User: I have a minibinder designed against the protein component of ribonuclease P from a Terrabacteria-group organism. How does it sit?

Target: MKKENRLKKNLEIASIVNKRKRVVNNNYIIYYQKSETGKLRIAVSVSKKYGHAFERNKAKRRVRNIMREYVGTIKNYDLVIVVKNVAKEKEYNELKKEIQFLIKIILNKEDGGKNEKQKNS

Starting design: QVVYEGPSPMSPFERDFASKLARFKRLVRMVREAGGRSPTLIRMARRARRQARREFGLPSEDEEEEDQ

The predicted pose of the binder on its target:
Amino acid sequence: MKKENRLKKNLEIASIVNKRKRVVNNNYIIYYQKSETGKLRIAVSVSKKYGHAFERNKAKRRVRNIMREYVGTIKNYDLVIVVKNVAKEKEYNELKKEIQFLIKIILNKEDGGKNEKQKNS
Amino acid sequence: QVVYEGPSPMSPFERDFASKLARFKRLVRMVREAGGRSPTLIRMARRARRQARREFGLPSEDEEEEDQ
């Protein structure tokens, strides 16, 4: 993932988290906000209690790999993706489906208040 | 399976995460209000950031400390 798609400033991360707009499942919490950067930016947070450093780095890589497909297609969002401890025991494809579903919810919530099919009728 | 959120209750983990980031953000604001001249407040803000970074695995970015 390129540096322009990484959310790195800890004050920005804190601001996003403190707005409390998030979606949650068993494996992930995704805090989100709209932005005006023209890009998707993400930060991945893995608690020290998750495991050893190599396990935490693996968890971050899995999330970044899953999110790579969105870099060219999602714009003007900042996401803070928190990996829950139980995700350590899960398979990549299960985790991928769970993140993809949470992303759909975020996009529907920010855009889906207006059903485009109803506009066409 | 999906807990959709707006005002849903936070888990203890979520409360701890949000609380530590709020403390970090609050300390940075206090440093700015003191004109960047309180060594005690600067040290407290740096410790709060380091704690959040270590505990929750947040990215490291030195530029955030130098915005004062």
């Amino acid at each position: 993932m390129k540096k322009e798609n990484r959310l790195k400033k800890n004050l920005e991360i804190a601001s996003i988290v403190n707005k409390r707009k998030r979606v949650v499942n068993n494996n992930y919490i995704i805090y989100y906000q709209k932005s005006e950067t023209g890009k998707l930016r993400i930060a991945v947070s893995v608690s020290k209690k998750y495991g050893h450093a190599f396990e935490r780095n693996k968890a971050k890589r899995r999330v970044r790999n899953i999110m790579r497909e969105y870099v060219g297609t999602i714009k003007n969002y900042d996401l803070v993706i928190v990996v829950k401890n139980v995700a350590k025991e899960k398979e990549y494809n299960e985790l991928k489906k769970e993140i993809q579903f949470l992303i759909k919810i975020i996009l529907n919530k920010e855009d889906g208040g207006k059903n485009e099919k109803q506009k066409n009728s | 399976q999906v807990v959709y959120e707006g005002p849903s209750p936070m888990s203890p983990f979520e409360r701890d995460f949000a609380s530590k980031l709020a403390r970090f953000k609050r300390l940075v604001r206090m440093v700015r209000e003191a004109g960047g001249r309180s060594p005690t407040l600067i040290r407290m803000a740096r410790r709060a950031r380091r704690q959040a970074r270590r505990e929750f695995g947040l990215p490291s970015e030195d530029e955030e400390e130098e915005d004062q």

Expert: Binder helix 1 lays F13, F17, L21, F24 and V28 along a largely hydrophobic target surface that includes L11, A14, V17 and V82, while binder E14 forms a salt bridge with target R22. The binder's N-terminal loop pairs with the backbone of target R22 and V24, and the end of helix 2 pairs with target V46 and K48. These structures, and every change in binding discussed here, are computed rather than measured.

User: What does E5A/M10A do?

Expert: In the binder's opening loop, E5 makes a backbone hydrogen bond with target R22, and M10 rests on target R20. The pair is expected to hurt badly, and no reliable pose emerges. Alanine can still make backbone bonds, so lost packing or lost charge may be responsible, but the two mutations cannot be separated.

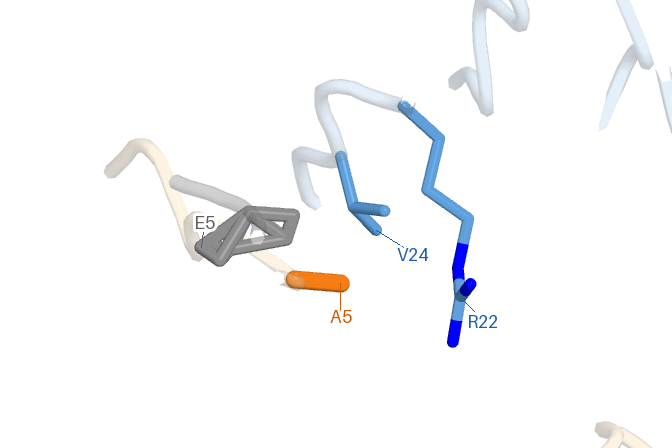
E5A near target R22 and V24, with the old side chain gray, the new one orange and target residues blue. The close-ups each come from a single predicted structure, whose polar contacts are dashed; the description keeps to bonds found in a majority of the models.

User: And E55Q on the starting design?

Expert: Binder E55, in helix 2, hydrogen-bonds through backbone atoms to target S47 and K48. This modest swap is expected to hurt greatly, leaving the placement uncertain. Backbone contacts do not explain that, though the negative charge may matter beside a lysine-rich stretch of target.

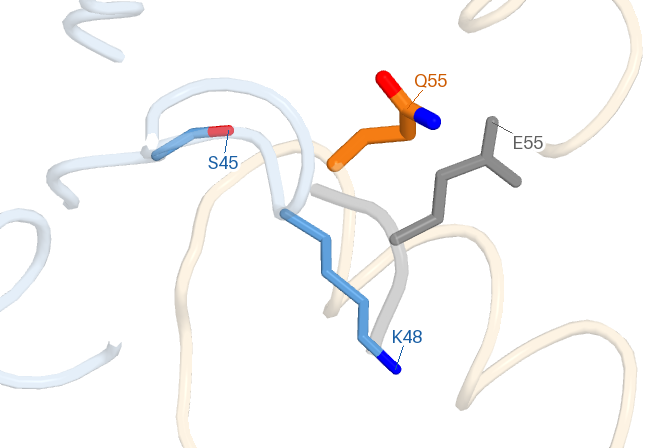
E55Q overlaid on the earlier pose, with target S45 and K48.

User: How about K25A?

Expert: Binder K25, in helix 1, lies against target L11. The mutation is expected to help, and this variant becomes the best design so far. A25 only grazes target L11 and A14, and binder E61 loses its contact with target K9. Removing a long, positive side chain may suit this hydrophobic spot on a basic protein.

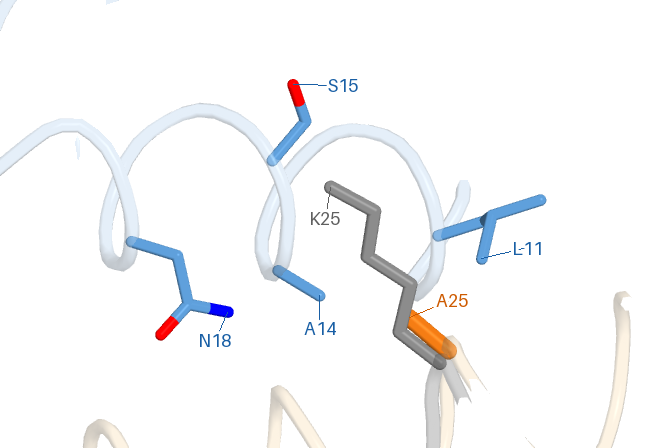
K25A facing target L11, A14, S15 and N18.

User: What if F13M/A18V/A52L is added to that?

Expert: In binder helix 1, F13 packs against target I29 and V82, and A18 brushes target V17 and N18. A52, in helix 2, has no consistent partner. Together the mutations are expected to help, so all three carry forward.

M13 keeps target V82, V18 packs on target V17, and L52 just reaches target N10. Binder E14 gains packing on target R22 and Y31 and a hydrogen bond to Y31, while hydrogen bonds from binder R53 and G57 to target N10 and V46 disappear. A closer fit along helix 1 is plausible, but no single mutation can take the credit.

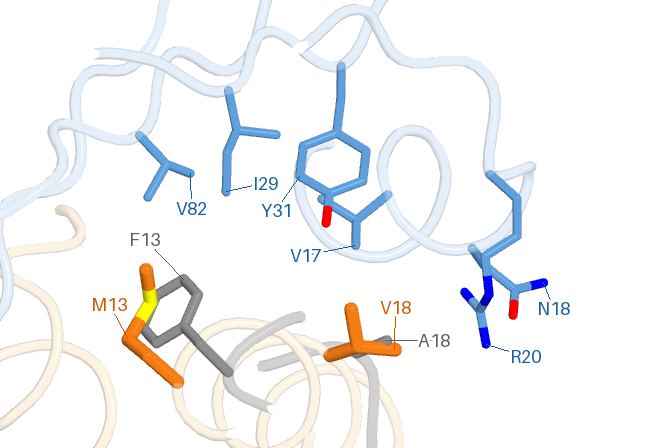
F13M and A18V among target V17, N18, R20, I29, Y31 and V82.

User: What happens with E14Y/L58K?

Expert: Binder E14 packs against target R22, I29 and Y31, with its salt bridge to R22 and hydrogen bond to Y31. L58, in the loop after helix 2, touches target I13 and S45. The variant is expected to hurt severely and has no dependable pose. Losing the salt bridge or putting a charge on a hydrophobic contact could each contribute.

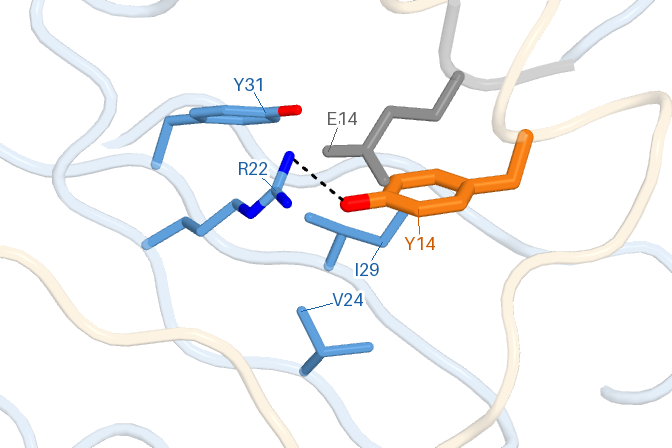
E14Y with target R22, V24, I29 and Y31.

User: And V2R/S8A, in the opening loop?

Expert: In the best design so far, binder V2 skims target N25, and S8 has a backbone hydrogen bond to target R22. These mutations are expected to make little difference and are not kept. R2 lightly touches target V24, N25 and N26, and A8 retains the bond, suggesting that neither original side chain contributes much. Elsewhere, binder R54 comes near the like-charged target K48.

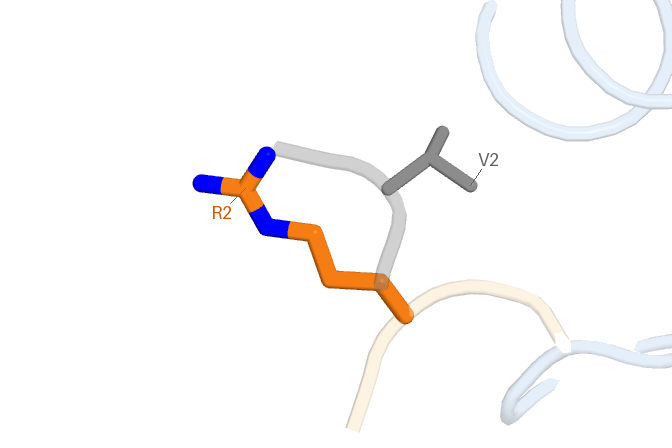
V2R with the old binder overlaid on the new pose and no target residue close enough to draw.

User: What about F24Y/R53H?

Expert: Binder F24, in helix 1, packs on target N10 and L11, while R53 in helix 2 has no steady contact here. The pair is expected to help and joins the best design so far. Y24 packs on target N10, and H53 makes no lasting contact. Binder E64, in helix 3, now packs on target K9 and hydrogen-bonds to N10, including its backbone. The gain may come from that anchoring or from shedding positive charge, and either mutation could be behind it.

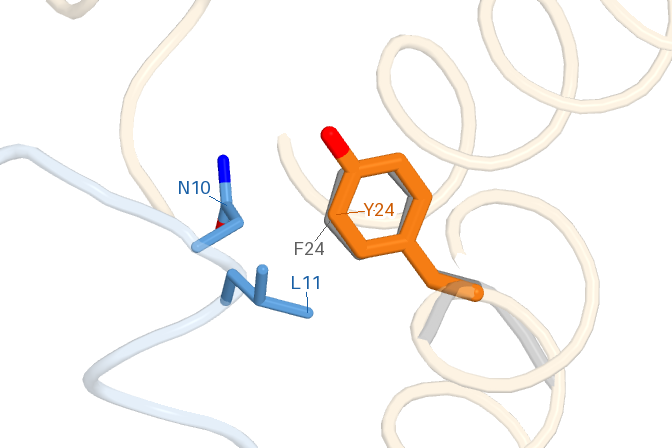
F24Y beside target N10 and L11.

User: How does Y24L/E63P fare?

Expert: Binder Y24 sits on target N10, and E63 in helix 3 grazes target K8. This variant is expected to hurt. L24 still touches target N10, but P63 has no regular partner. Binder L52 loses target N10, and binder E64 loses its K9 packing and its bond to the N10 backbone. Proline may distort helix 3, though losing the aromatic ring could also matter.

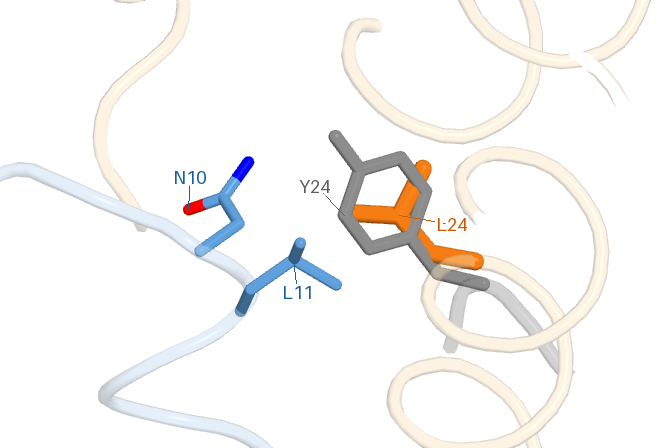
Y24L next to target N10 and L11.

User: And A25V/R32P?

Expert: Both lie in binder helix 1, where A25 lightly touches target L11 and A14, and R32 brushes L11. The combination is expected to hurt. V25 keeps the same faint contacts and P32 has no steady ones, while binder V18 and E64 lose packing on target V17 and N10, respectively. Valine and especially proline favor helices less than alanine and arginine do, which may unsettle this one.

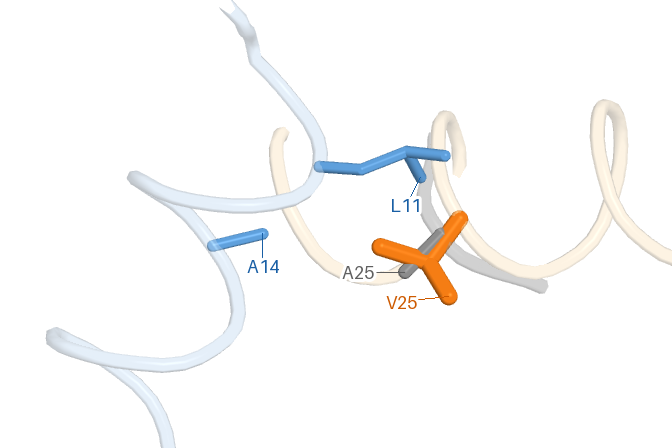
A25V opposite target L11 and A14.

User: What comes of F17S/L21N/E64W?

Expert: In binder helix 1, F17 packs against target V17, Y31, S45 and V82, and L21 against target I13, A14 and V17. Binder E64 holds target K9 and N10. The set is expected to hurt a great deal, with no trustworthy pose. It makes the hydrophobic center polar and removes a hydrogen-bonding anchor, so several causes are possible.

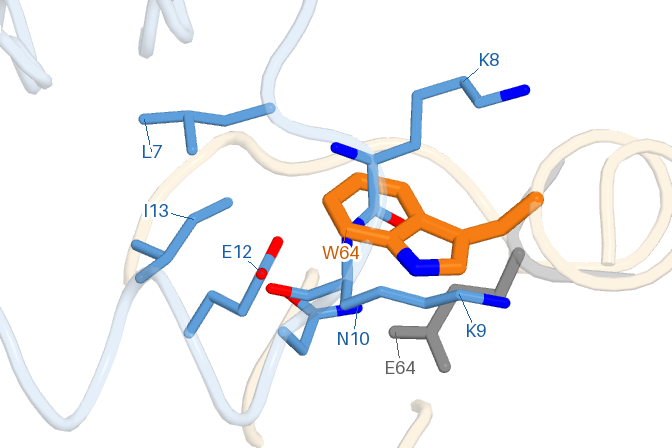
E64W overlaid on the earlier pose, with target L7, K8, K9, N10, E12 and I13.

User: What does E14R/L58K do?

Expert: Binder E14 engages target R22, I29 and Y31, and L58 rests on target I13. The variant is expected to hurt heavily, and its placement is unresolved. Arginine at 14 would probably repel target R22, but L58K again prevents a clean attribution.

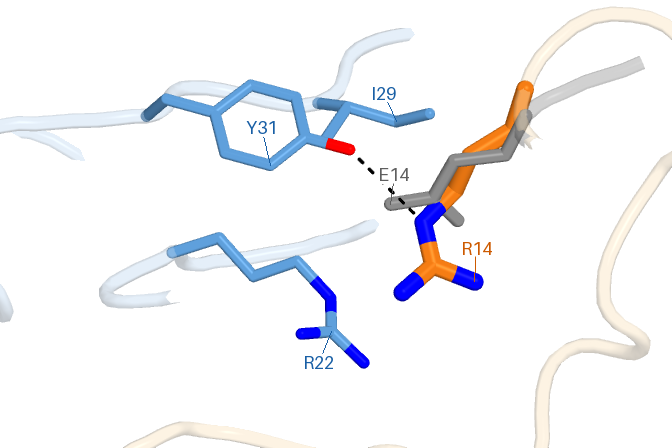
E14R with target R22, I29 and Y31.

User: How about V18A/Y24F/P59S?

Expert: Binder V18 packs on target V17, and Y24 on target N10. P59, in the loop before helix 3, lies against target K8 and I13, with a backbone bond to N10. These mutations are expected to hurt.

A18 only skims target V17, F24 touches target N10 and L11, and S59 trades proline's contacts for a bond to the target K8 backbone. Binder E14 loses its hydrogen bond to target Y31, and binder E64 loses one to N10. Binder G6, M10 and F17 gain contacts, but these apparently cannot offset the losses.

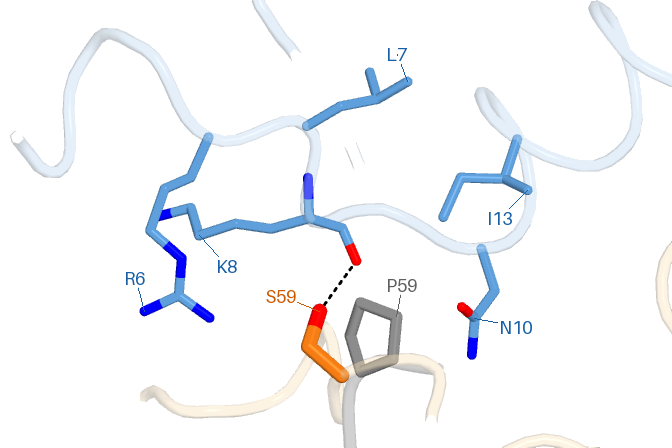
P59S near target R6, L7, K8, N10 and I13.

User: And F17A/R32Q/E55K?

Expert: Binder F17 sits among target V17, Y31, S45 and V82, R32 grazes target L11, and E55 pairs with the target K48 backbone. The variant is expected to hurt sharply and yields no credible pose. Alanine would leave a gap, but the E55Q result suggests that the change at 55 could be enough by itself.

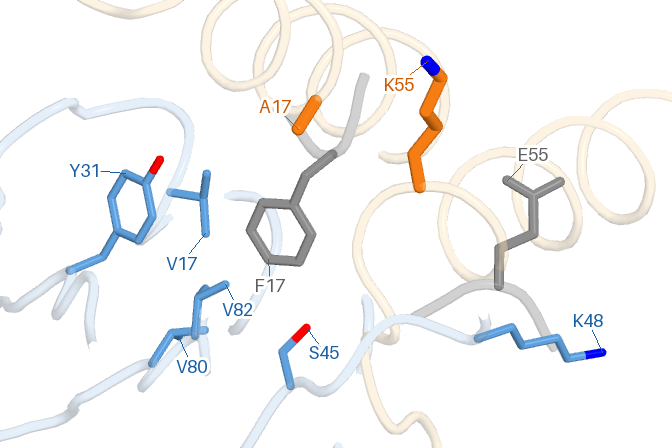
F17A and E55K with target V17, Y31, S45, K48, V80 and V82.

User: What about E14W alone?

Expert: Binder E14 has the salt bridge to target R22, plus its contacts with I29 and Y31. Tryptophan is expected to hurt considerably. W14 still packs on target I29 and Y31 and hydrogen-bonds to Y31, but it loses R22, and binder L52 loses target N10. This single mutation points to the charge pair as the valuable feature, consistent with the tyrosine and arginine variants.

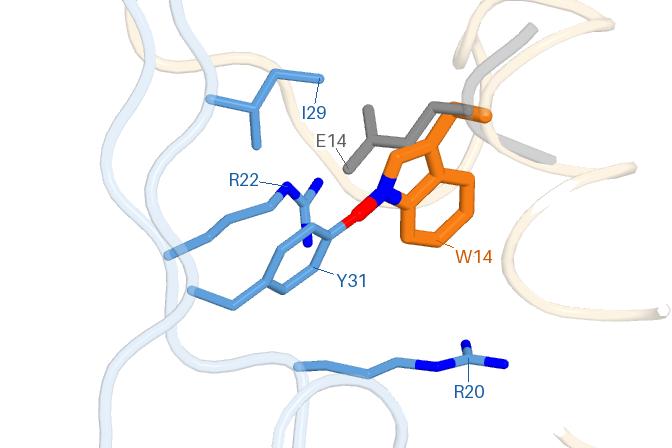
E14W among target R20, R22, I29 and Y31.

User: What happens with V18A/L21Q?

Expert: Binder V18 and L21 both pack on target V17, and L21 also covers target I13 and A14. The pair is expected to hurt substantially. A18 makes only glancing contacts, while Q21 keeps target A14 and V17 but loses I13. Binder L52 and E64 lose contacts around target K9 and N10, although binder R49 and L58 pick up target N10 and S45. A polar amide and a shorter neighbor probably cover this greasy patch poorly.

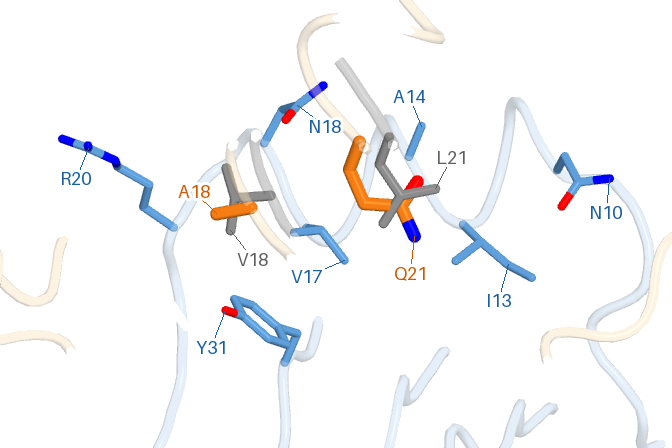
L21Q and V18A with target N10, I13, A14, V17, N18, R20 and Y31.

User: And E14K/L52H/E55L?

Expert: Binder E14 pairs with target R22 and Y31, L52 packs on target N10, and E55 bonds to the target K48 backbone. Together these are expected to hurt markedly, and the pose is undetermined. Both glutamates are sensitive to replacement on their own, so this says little about L52H.

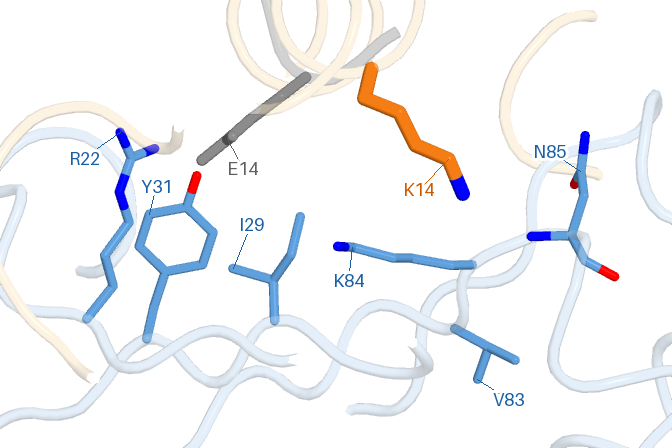
E14K with target R22, I29, Y31, V83, K84 and N85.

User: How does F17I fare?

Expert: Binder F17 packs against target V17, Y31, S45 and V82. Isoleucine is expected to leave binding about the same, and F17 stays. I17 only brushes target S45 and V82, so the contacts do not explain the tolerance. A sizable hydrophobic side chain may suffice without a ring.

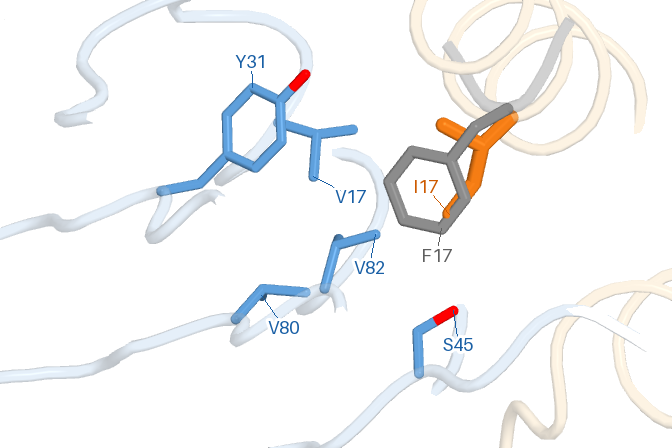
F17I among target V17, Y31, S45, V80 and V82.

User: Which design is best overall, and what does this target want?

Expert: The best carries F13M/A18V/F24Y/K25A/A52L/R53H. It is predicted to bind far better than the start, with a confidently modelled interface.

Final design: QVVYEGPSPMSPMERDFVSKLARYARLVRMVREAGGRSPTLIRMARRARRQLHREFGLPSEDEEEEDQ

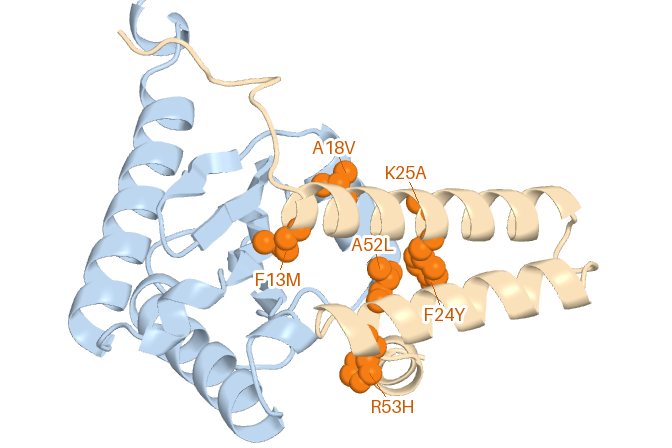
The final complex, with the target pale blue, the binder pale orange and side chains that differ from the start as orange spheres.

The predictions favor glutamate at binder 14, meeting target R22 and Y31, and at binder 55, near target K48. Single mutations support both, and they also support alanine over lysine at binder 25, beside target L11.

They favor hydrophobic side chains at binder 17, 18 and 21 over the surface around target V17, with phenylalanine or isoleucine acceptable at 17. Around target K8, K9, N10 and I13, they favor binder Y24, L52, L58, P59 and E64. Apart from F17I, that evidence comes from combined mutations and is less certain.

The predictions argue against removing or reversing the key negative charges, making the hydrophobic face small or polar, placing proline within the helices, and trimming binder E5 and M10 together.